Mutating a nanobody against a helix-turn-helix transcriptional regulator

The starting design is a 114-residue nanobody that sits against a largely hydrophobic, helical surface of a helix-turn-helix transcriptional regulator from Enterobacterales. All structures and outcomes here are model predictions, with no experimental testing.

Target: MELKSGIKPSRNVLSHDQYFILGLLELLGTDFIEAFYQVVDLDFNDINECKDLPASRKKTVAFASSDLAYYNSELYKEVAVLDKGSSLKEIISFFASENTPGNYHIKFNLTHREKQMLNMLRKGESNKEIALKLGVKLKTIYSHRRNLMMKLGCENRIMFHKLFLKNRLITSE

Starting nanobody: QVQLVESGGGLVQAGGSLRLSCAASGSLSGIIGRGWYRQAPGKQRELVAAIDSTGFIKYADSVKGRFTLSRDNAKNTVYLQMNSLKPEDTAVYYCNVIGLGNYWGQGTQVTVSS

A model of the two together, with the target as the first chain:
Amino acid sequence: MELKSGIKPSRNVLSHDQYFILGLLELLGTDFIEAFYQVVDLDFNDINECKDLPASRKKTVAFASSDLAYYNSELYKEVAVLDKGSSLKEIISFFASENTPGNYHIKFNLTHREKQMLNMLRKGESNKEIALKLGVKLKTIYSHRRNLMMKLGCENRIMFHKLFLKNRLITSE
Amino acid sequence: QVQLVESGGGLVQAGGSLRLSCAASGSLSGIIGRGWYRQAPGKQRELVAAIDSTGFIKYADSVKGRFTLSRDNAKNTVYLQMNSLKPEDTAVYYCNVIGLGNYWGQGTQVTVSS
């Protein structure tokens, strides 16, 4: 779906969700966002896609709708993450205050093993490669993968495959 | 709602100065940004100067060193001091406030003659 309003597009909002883009630009104004912020929709983009922009006073703000999106990037501690389901008042309150923490709440904390597995999957490693590096049987990797999928709300292979596609696209560049 | 009253525009010769004012009233809680934009005939509106909620100010490259944004929080007013004006500064200047809405003034004409 393409933007149909008269709202000027912004290169500082990284997303493929046209309704999210339109709503955010209507709320904050394109010129204001371009002056002060970089916004990354983690449902579609890795936080590192902003690294090529000039290191100005711009603040990076991330949005996520799920734990899968939240964990898809290795966030550095200064990136605030907002829930994409936030009300307009909640979004404005974040932008109106200095150093306000993001309001995204993780539903499931990953175990050490689950984080190791996620990092290797993001790098495109096969289950066999992961098993070798961790010194465990392949069967154990399948168990960890199942637990990871359940925690991230990936109830089917299509949702979990999105994690691999994002990582593959990022690494192919 | 937020209401904006702009003043200070007019005709001035190149090299001269003008000071724009924008007084804000109404429901002013939750403001995240304030500033000035301009639009010349046939061009897109562009940022001139803005201040965010943390107090950082951004200027367009074309006005750095000549224009100064300031604010008086007691009067809920922002000012744009425009020095060393050039004919290319000719435009309608708009005050903007962003909060629980995106509010614009009616615009004030600045005309710089050569």

Numbering is sequential along each chain, not an antibody scheme. The nanobody's I32, in CDR1, nestles among target L28, F32, I92, F95 and A96. CDR2 covers target F36, CDR3 reaches target L28 and I92, and framework R45 forms a salt bridge with target D31. Mutations always refer to the nanobody, and each mutant is built on and compared with the best design so far.

1. I32L/L100I swaps isomers in the central hydrophobic cluster and in CDR3, where L100 touches target K89 and I92. Following these mutations, the nanobody is predicted to bind less tightly. It has no reliable pose, so a poorer fit from the altered branching is only a guess.

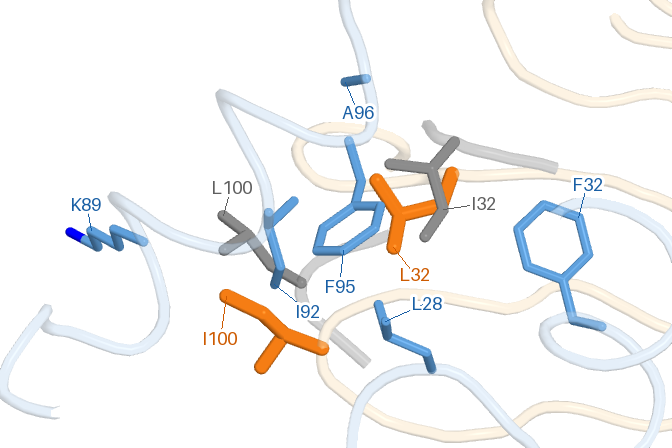
I32L/L100I near target L28, F32, K89 and I92, with old side chains gray, new ones orange and target residues blue. These views use one predicted model apiece and draw its polar contacts as dashes; the text goes by what most predictions agree on, which may be fewer bonds.

2. I32L/K58Q pairs the same leucine with a CDR2 change, where K58 touches target F36 and hydrogen-bonds to the backbone of target A35. The predicted verdict is detrimental. The placement is again uncertain. I32L is common to both mutants, but neither isolates it.

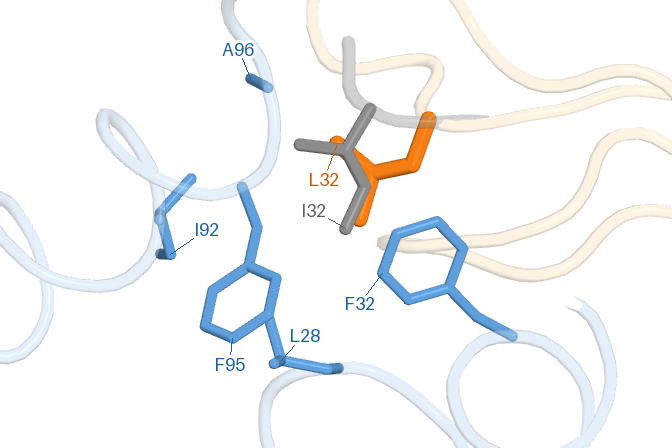
I32L among target L28, F32, I92, F95 and A96.

3. G33F/G99D replaces glycines in CDR1 and CDR3 that only graze target F32 and I92, respectively. With these in place, predicted binding falls. No dependable pose emerges, though a carboxylate could be awkward beside hydrophobic target I92.

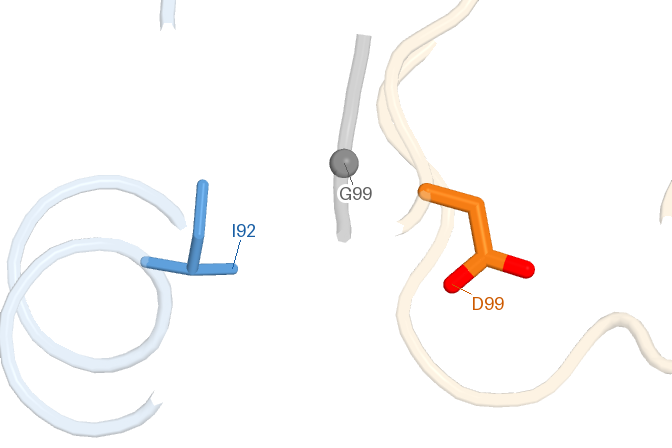
G99D near target I92, with the mutant laid onto the earlier design's pose.

4. I32F/G33L enlarges both the central isoleucine and the neighboring glycine that skims target F32. I'd call it a heavy loser for predicted binding. The model cannot place it convincingly; perhaps the combined bulk is too much for this spot.

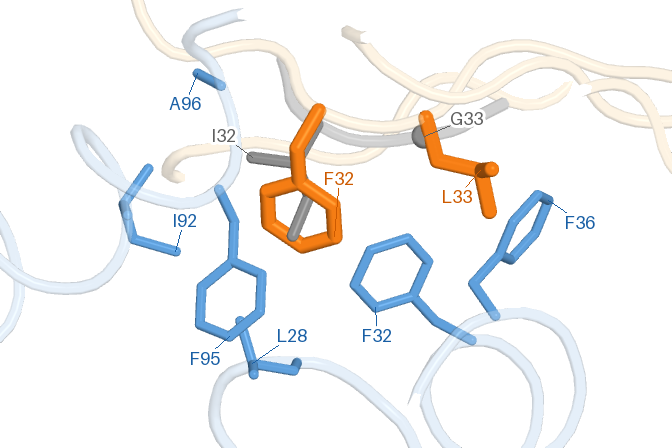
I32F/G33L near target L28, F32, F36 and I92.

5. G30W/K58V changes a CDR1 glycine that brushes target I92 and A96, plus the lysine bonded to target A35. Relative to the best design so far, it is expected to bind about the same. W30 lies against target K89, I92 and S93, while V58 touches target A35 and F36 without the hydrogen bond. Gains and losses may cancel, and neither mutation is kept.

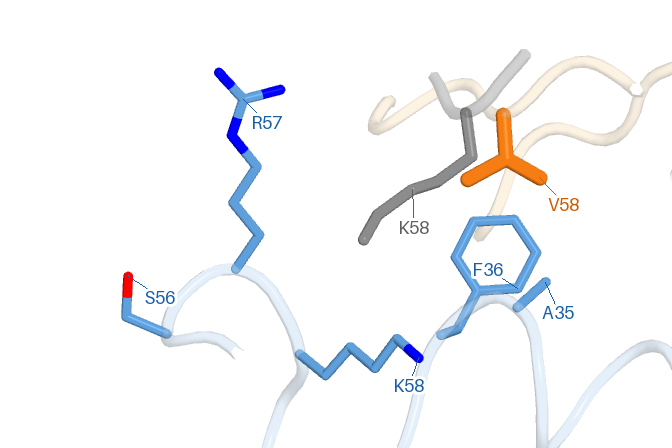
K58V beside target A35 and F36.

6. D52F/I98N alters a CDR2 aspartate against target F32 and F36 and a CDR3 isoleucine against target L28 and F32. Following this pair, predicted binding is far weaker. Without a trustworthy pose, contacts cannot tell us which mutation is responsible.

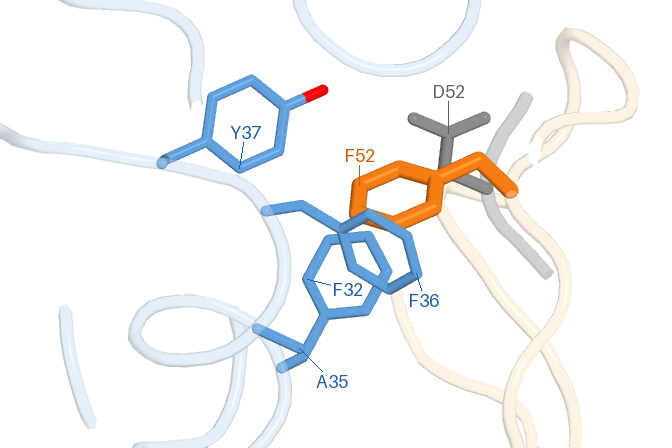
D52F near target F32, F36 and Y37, with the mutant laid onto the earlier design's pose.

7. G33N/F56L changes the glycine beside target F32 and a CDR2 phenylalanine that leans on target R57. The computed verdict is detrimental. Its position on the target is unresolved, leaving the cause unclear.

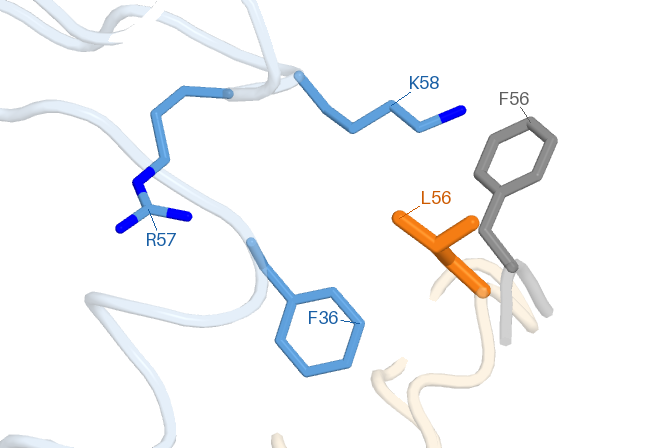
F56L near target F36, R57 and K58.

8. I32Q/A50G makes the central isoleucine polar and removes a CDR2 methyl group that touches target F36. With both in place, predicted binding falls sharply. There is no credible pose to inspect, but both mutations plausibly give up useful nonpolar contact.

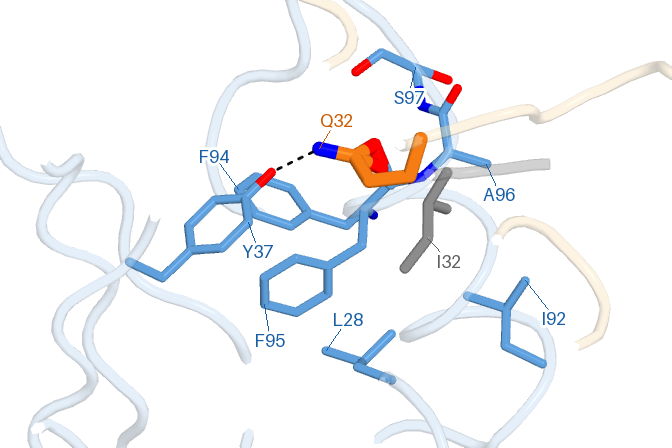
I32Q near target L28, I92, F95 and A96.

9. D52N/S53A neutralizes the aspartate against target F32 and F36 and trims its CDR2 neighbor, which touches target A96 and hydrogen-bonds to the backbone of target F95. I'd call this a winner for predicted binding, and both mutations carry forward. N52 and A53 keep the packing, although that hydrogen bond and F56's contact with target R57 disappear. A neutral amide may be cheaper to bury against aromatic rings than a carboxylate, but the two effects aren't separated.

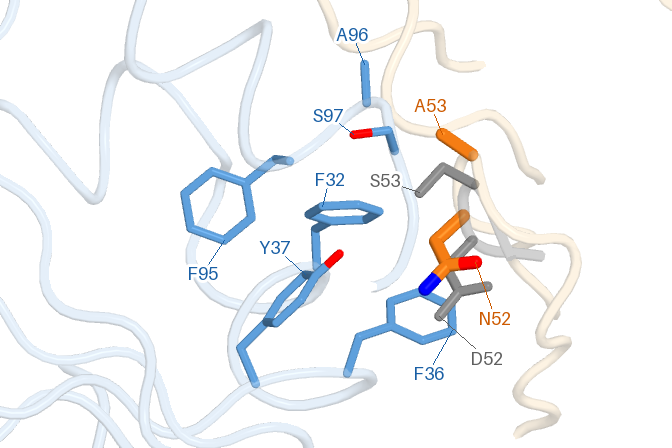
D52N/S53A near target F32, F36, F95 and A96.

10. T54D/I98N changes a CDR2 threonine now touching target S97 and E98, and the isoleucine against target L28 and F32. Relative to the best design so far, it is predicted to bind better, so both are kept. D54 forms a salt bridge with target K59, N98 hydrogen-bonds to the backbone of target L28, and N52 gains a hydrogen bond to target Y37. These polar pairings likely help anchor the hydrophobic center. I98N was also in mutant 6, so that loss may reflect D52F or the different background.

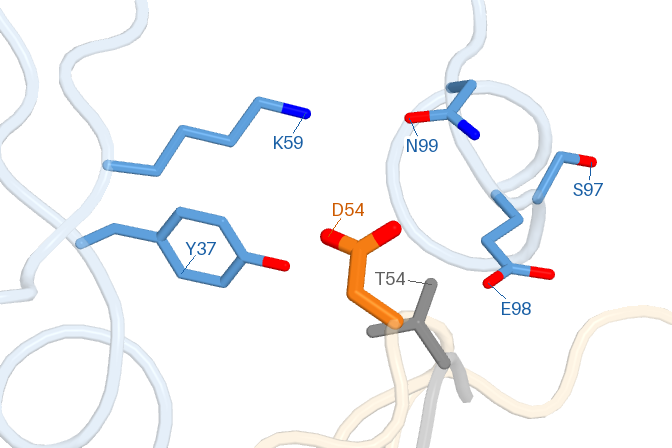
T54D near target K59, S97, E98 and N99.

11. K58W/G99R replaces the lysine lying against target A35 and F36 and the glycine skimming target L27 and I92. Following these mutations, the nanobody is expected to bind more tightly, and both carry forward. W58 covers the same target residues, while R99 makes no lasting target contact. Nanobody Y37 gains a hydrogen bond to target D31, and A53 reaches target S97. The benefit may come from slightly better seating overall.

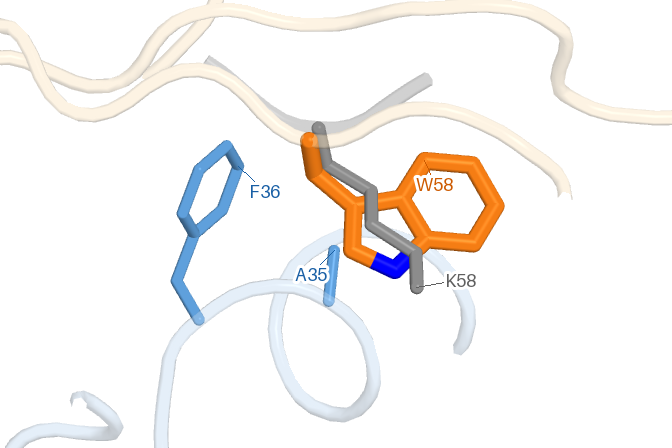
K58W beside target A35 and F36.

12. I32L/G33L revisits the central isoleucine and the glycine grazing target F32. The predicted verdict is inconsequential, and neither is kept. L32 holds the cluster except for target I92, and L33 touches target F32 and F36, while N52 loses target F32. This looks like an even trade, and it shows that leucine at 32 can be tolerated in this setting.

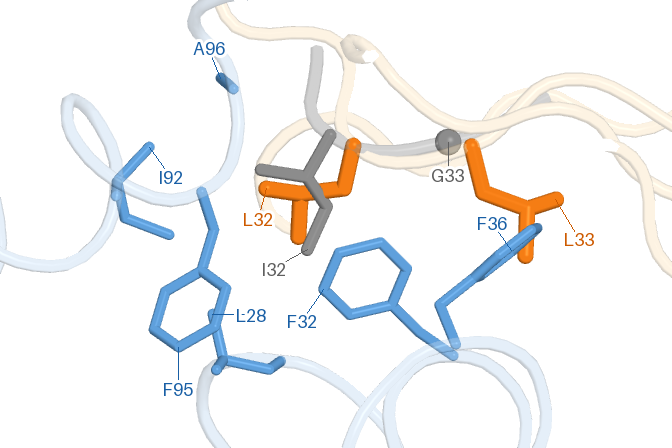
I32L/G33L near target L28, F32, F36 and I92.

13. F56N/W58A removes CDR2 rings that both touch target F36, with W58 also reaching target A35. With these in place, predicted binding stays about level, so the best design so far stands. The smaller residues keep the same partners. Neither ring seems essential, which cautions against crediting mutant 11 to tryptophan's bulk.

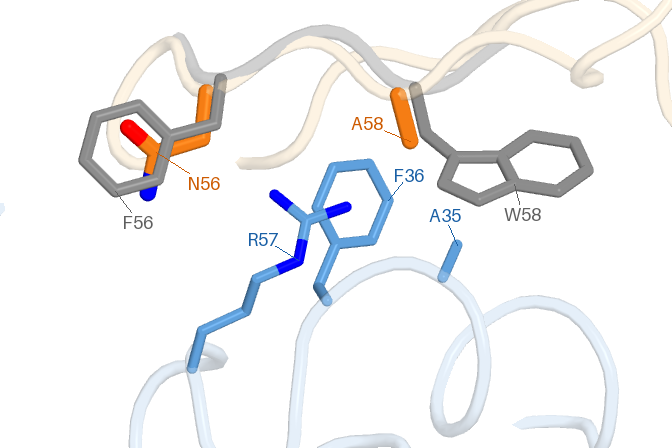
F56N/W58A near target A35, F36 and R57.

14. G30L/N52M changes the glycine near target I92 and A96 and the asparagine that touches target F32 and F36 and bonds to target Y37. I'd call it a big loser for predicted binding. L30 meets target I92 and S93, and M52 touches those aromatics without the hydrogen bond. Nanobody I32 loses target F32 and A96, suggesting that the added bulk unseats the center.

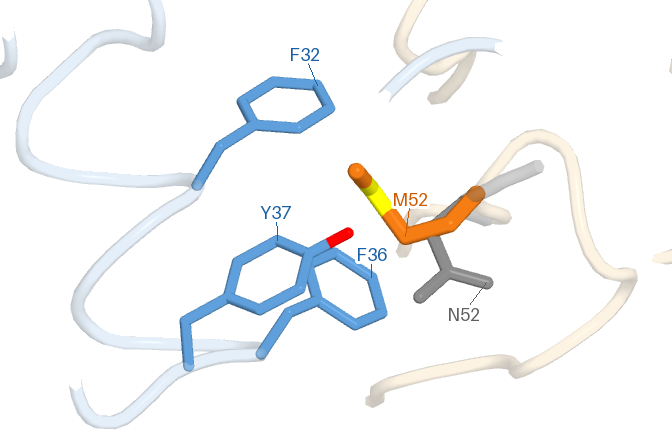
N52M among target F32, F36 and Y37.

15. A53H/W58M replaces the alanine against target A96 and S97 and the tryptophan over target A35 and F36. Relative to the best design so far, it is predicted to bind far worse. H53 adds a hydrogen bond to the backbone of target A96 and reaches target E98. M58 keeps the same partners, but nanobody Y37 loses its packing against target D31. Since position 58 has tolerated varied residues, I suspect crowding at 53, though the contacts don't establish it.

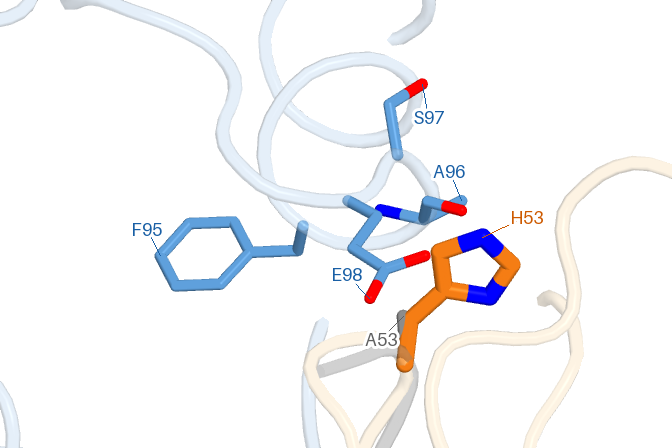
A53H beside target F95, A96, S97 and E98.

16. I32Y/N52T changes the central isoleucine and the asparagine bonded to target Y37. Following this pair, weaker binding is predicted. Y32 keeps the cluster and hydrogen-bonds to the backbone of target L27 and L28, and framework R71 gains a salt bridge with target E98. However, T52 lacks the bond to target Y37, N98 loses its bond to target L28, and L100 leaves target I92. The new contacts apparently don't repay those losses.

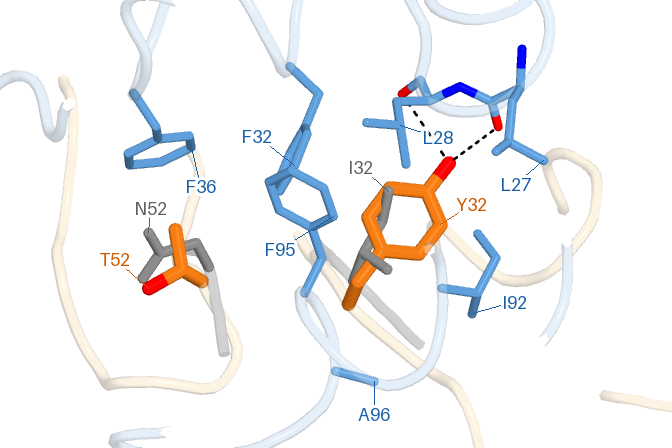
I32Y/N52T near target L27, L28, F32 and F36.

17. I51V/D54N trims a CDR2 residue that hardly reaches target F36 and neutralizes the aspartate that pairs with target K59 and bonds to the backbone of target N99. The computed verdict is inconsequential, and neither is kept. V51 stays peripheral, while N54 loses the salt bridge, keeps the backbone bond and touches target E98. The charge itself may therefore be dispensable.

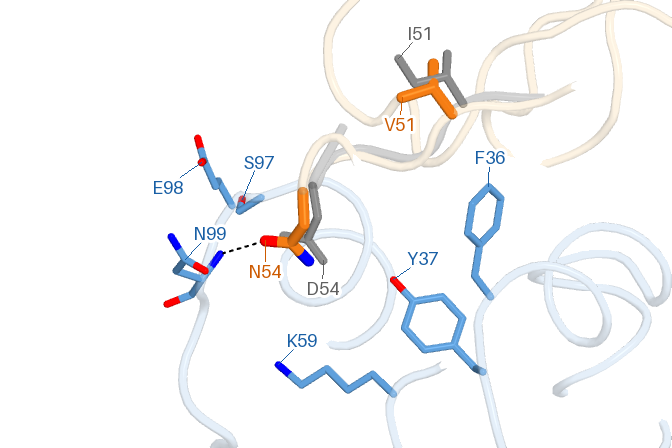
I51V/D54N near target F36, K59, E98 and N99.

The best design overall is mutant 11, carrying D52N/S53A/T54D/K58W/I98N/G99R. It is predicted to bind far better than the start, with moderate confidence in the modelled interface.

Final nanobody: QVQLVESGGGLVQAGGSLRLSCAASGSLSGIIGRGWYRQAPGKQRELVAAINADGFIWYADSVKGRFTLSRDNAKNTVYLQMNSLKPEDTAVYYCNVNRLGNYWGQGTQVTVSS

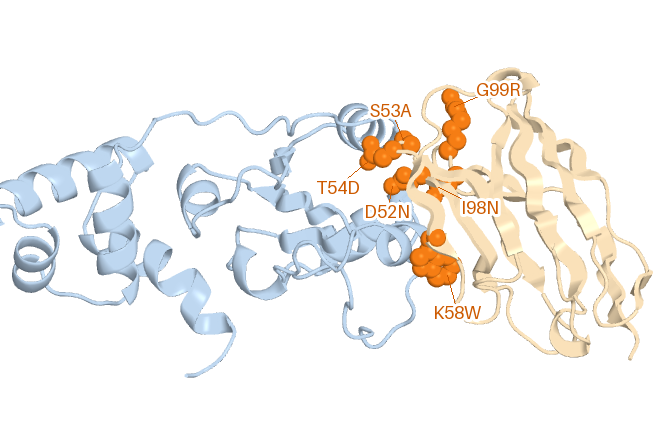
The final complex, with the target pale blue, the nanobody pale orange and side chains that differ from the start as orange spheres.

For this target, the predictions favor a medium aliphatic side chain at nanobody position 32, filling the patch formed by target L28, F32, I92, F95 and A96. A50 against target F36 and L100 against target I92 extend that nonpolar contact. Around it, they favor compact polar partners: N52 for target Y37, D54 or N54 for the backbone of target N99, N98 for the backbone of target L28, and framework Y37 for target D31. Position 53 seems best kept small, while 56 and 58 are more forgiving.

The predictions argue against aromatic or polar residues at 32, large hydrophobic ones at 52 and bulk at 53, although each was tried only alongside another mutation. Extra contacts seem worth having only when the existing interface stays seated.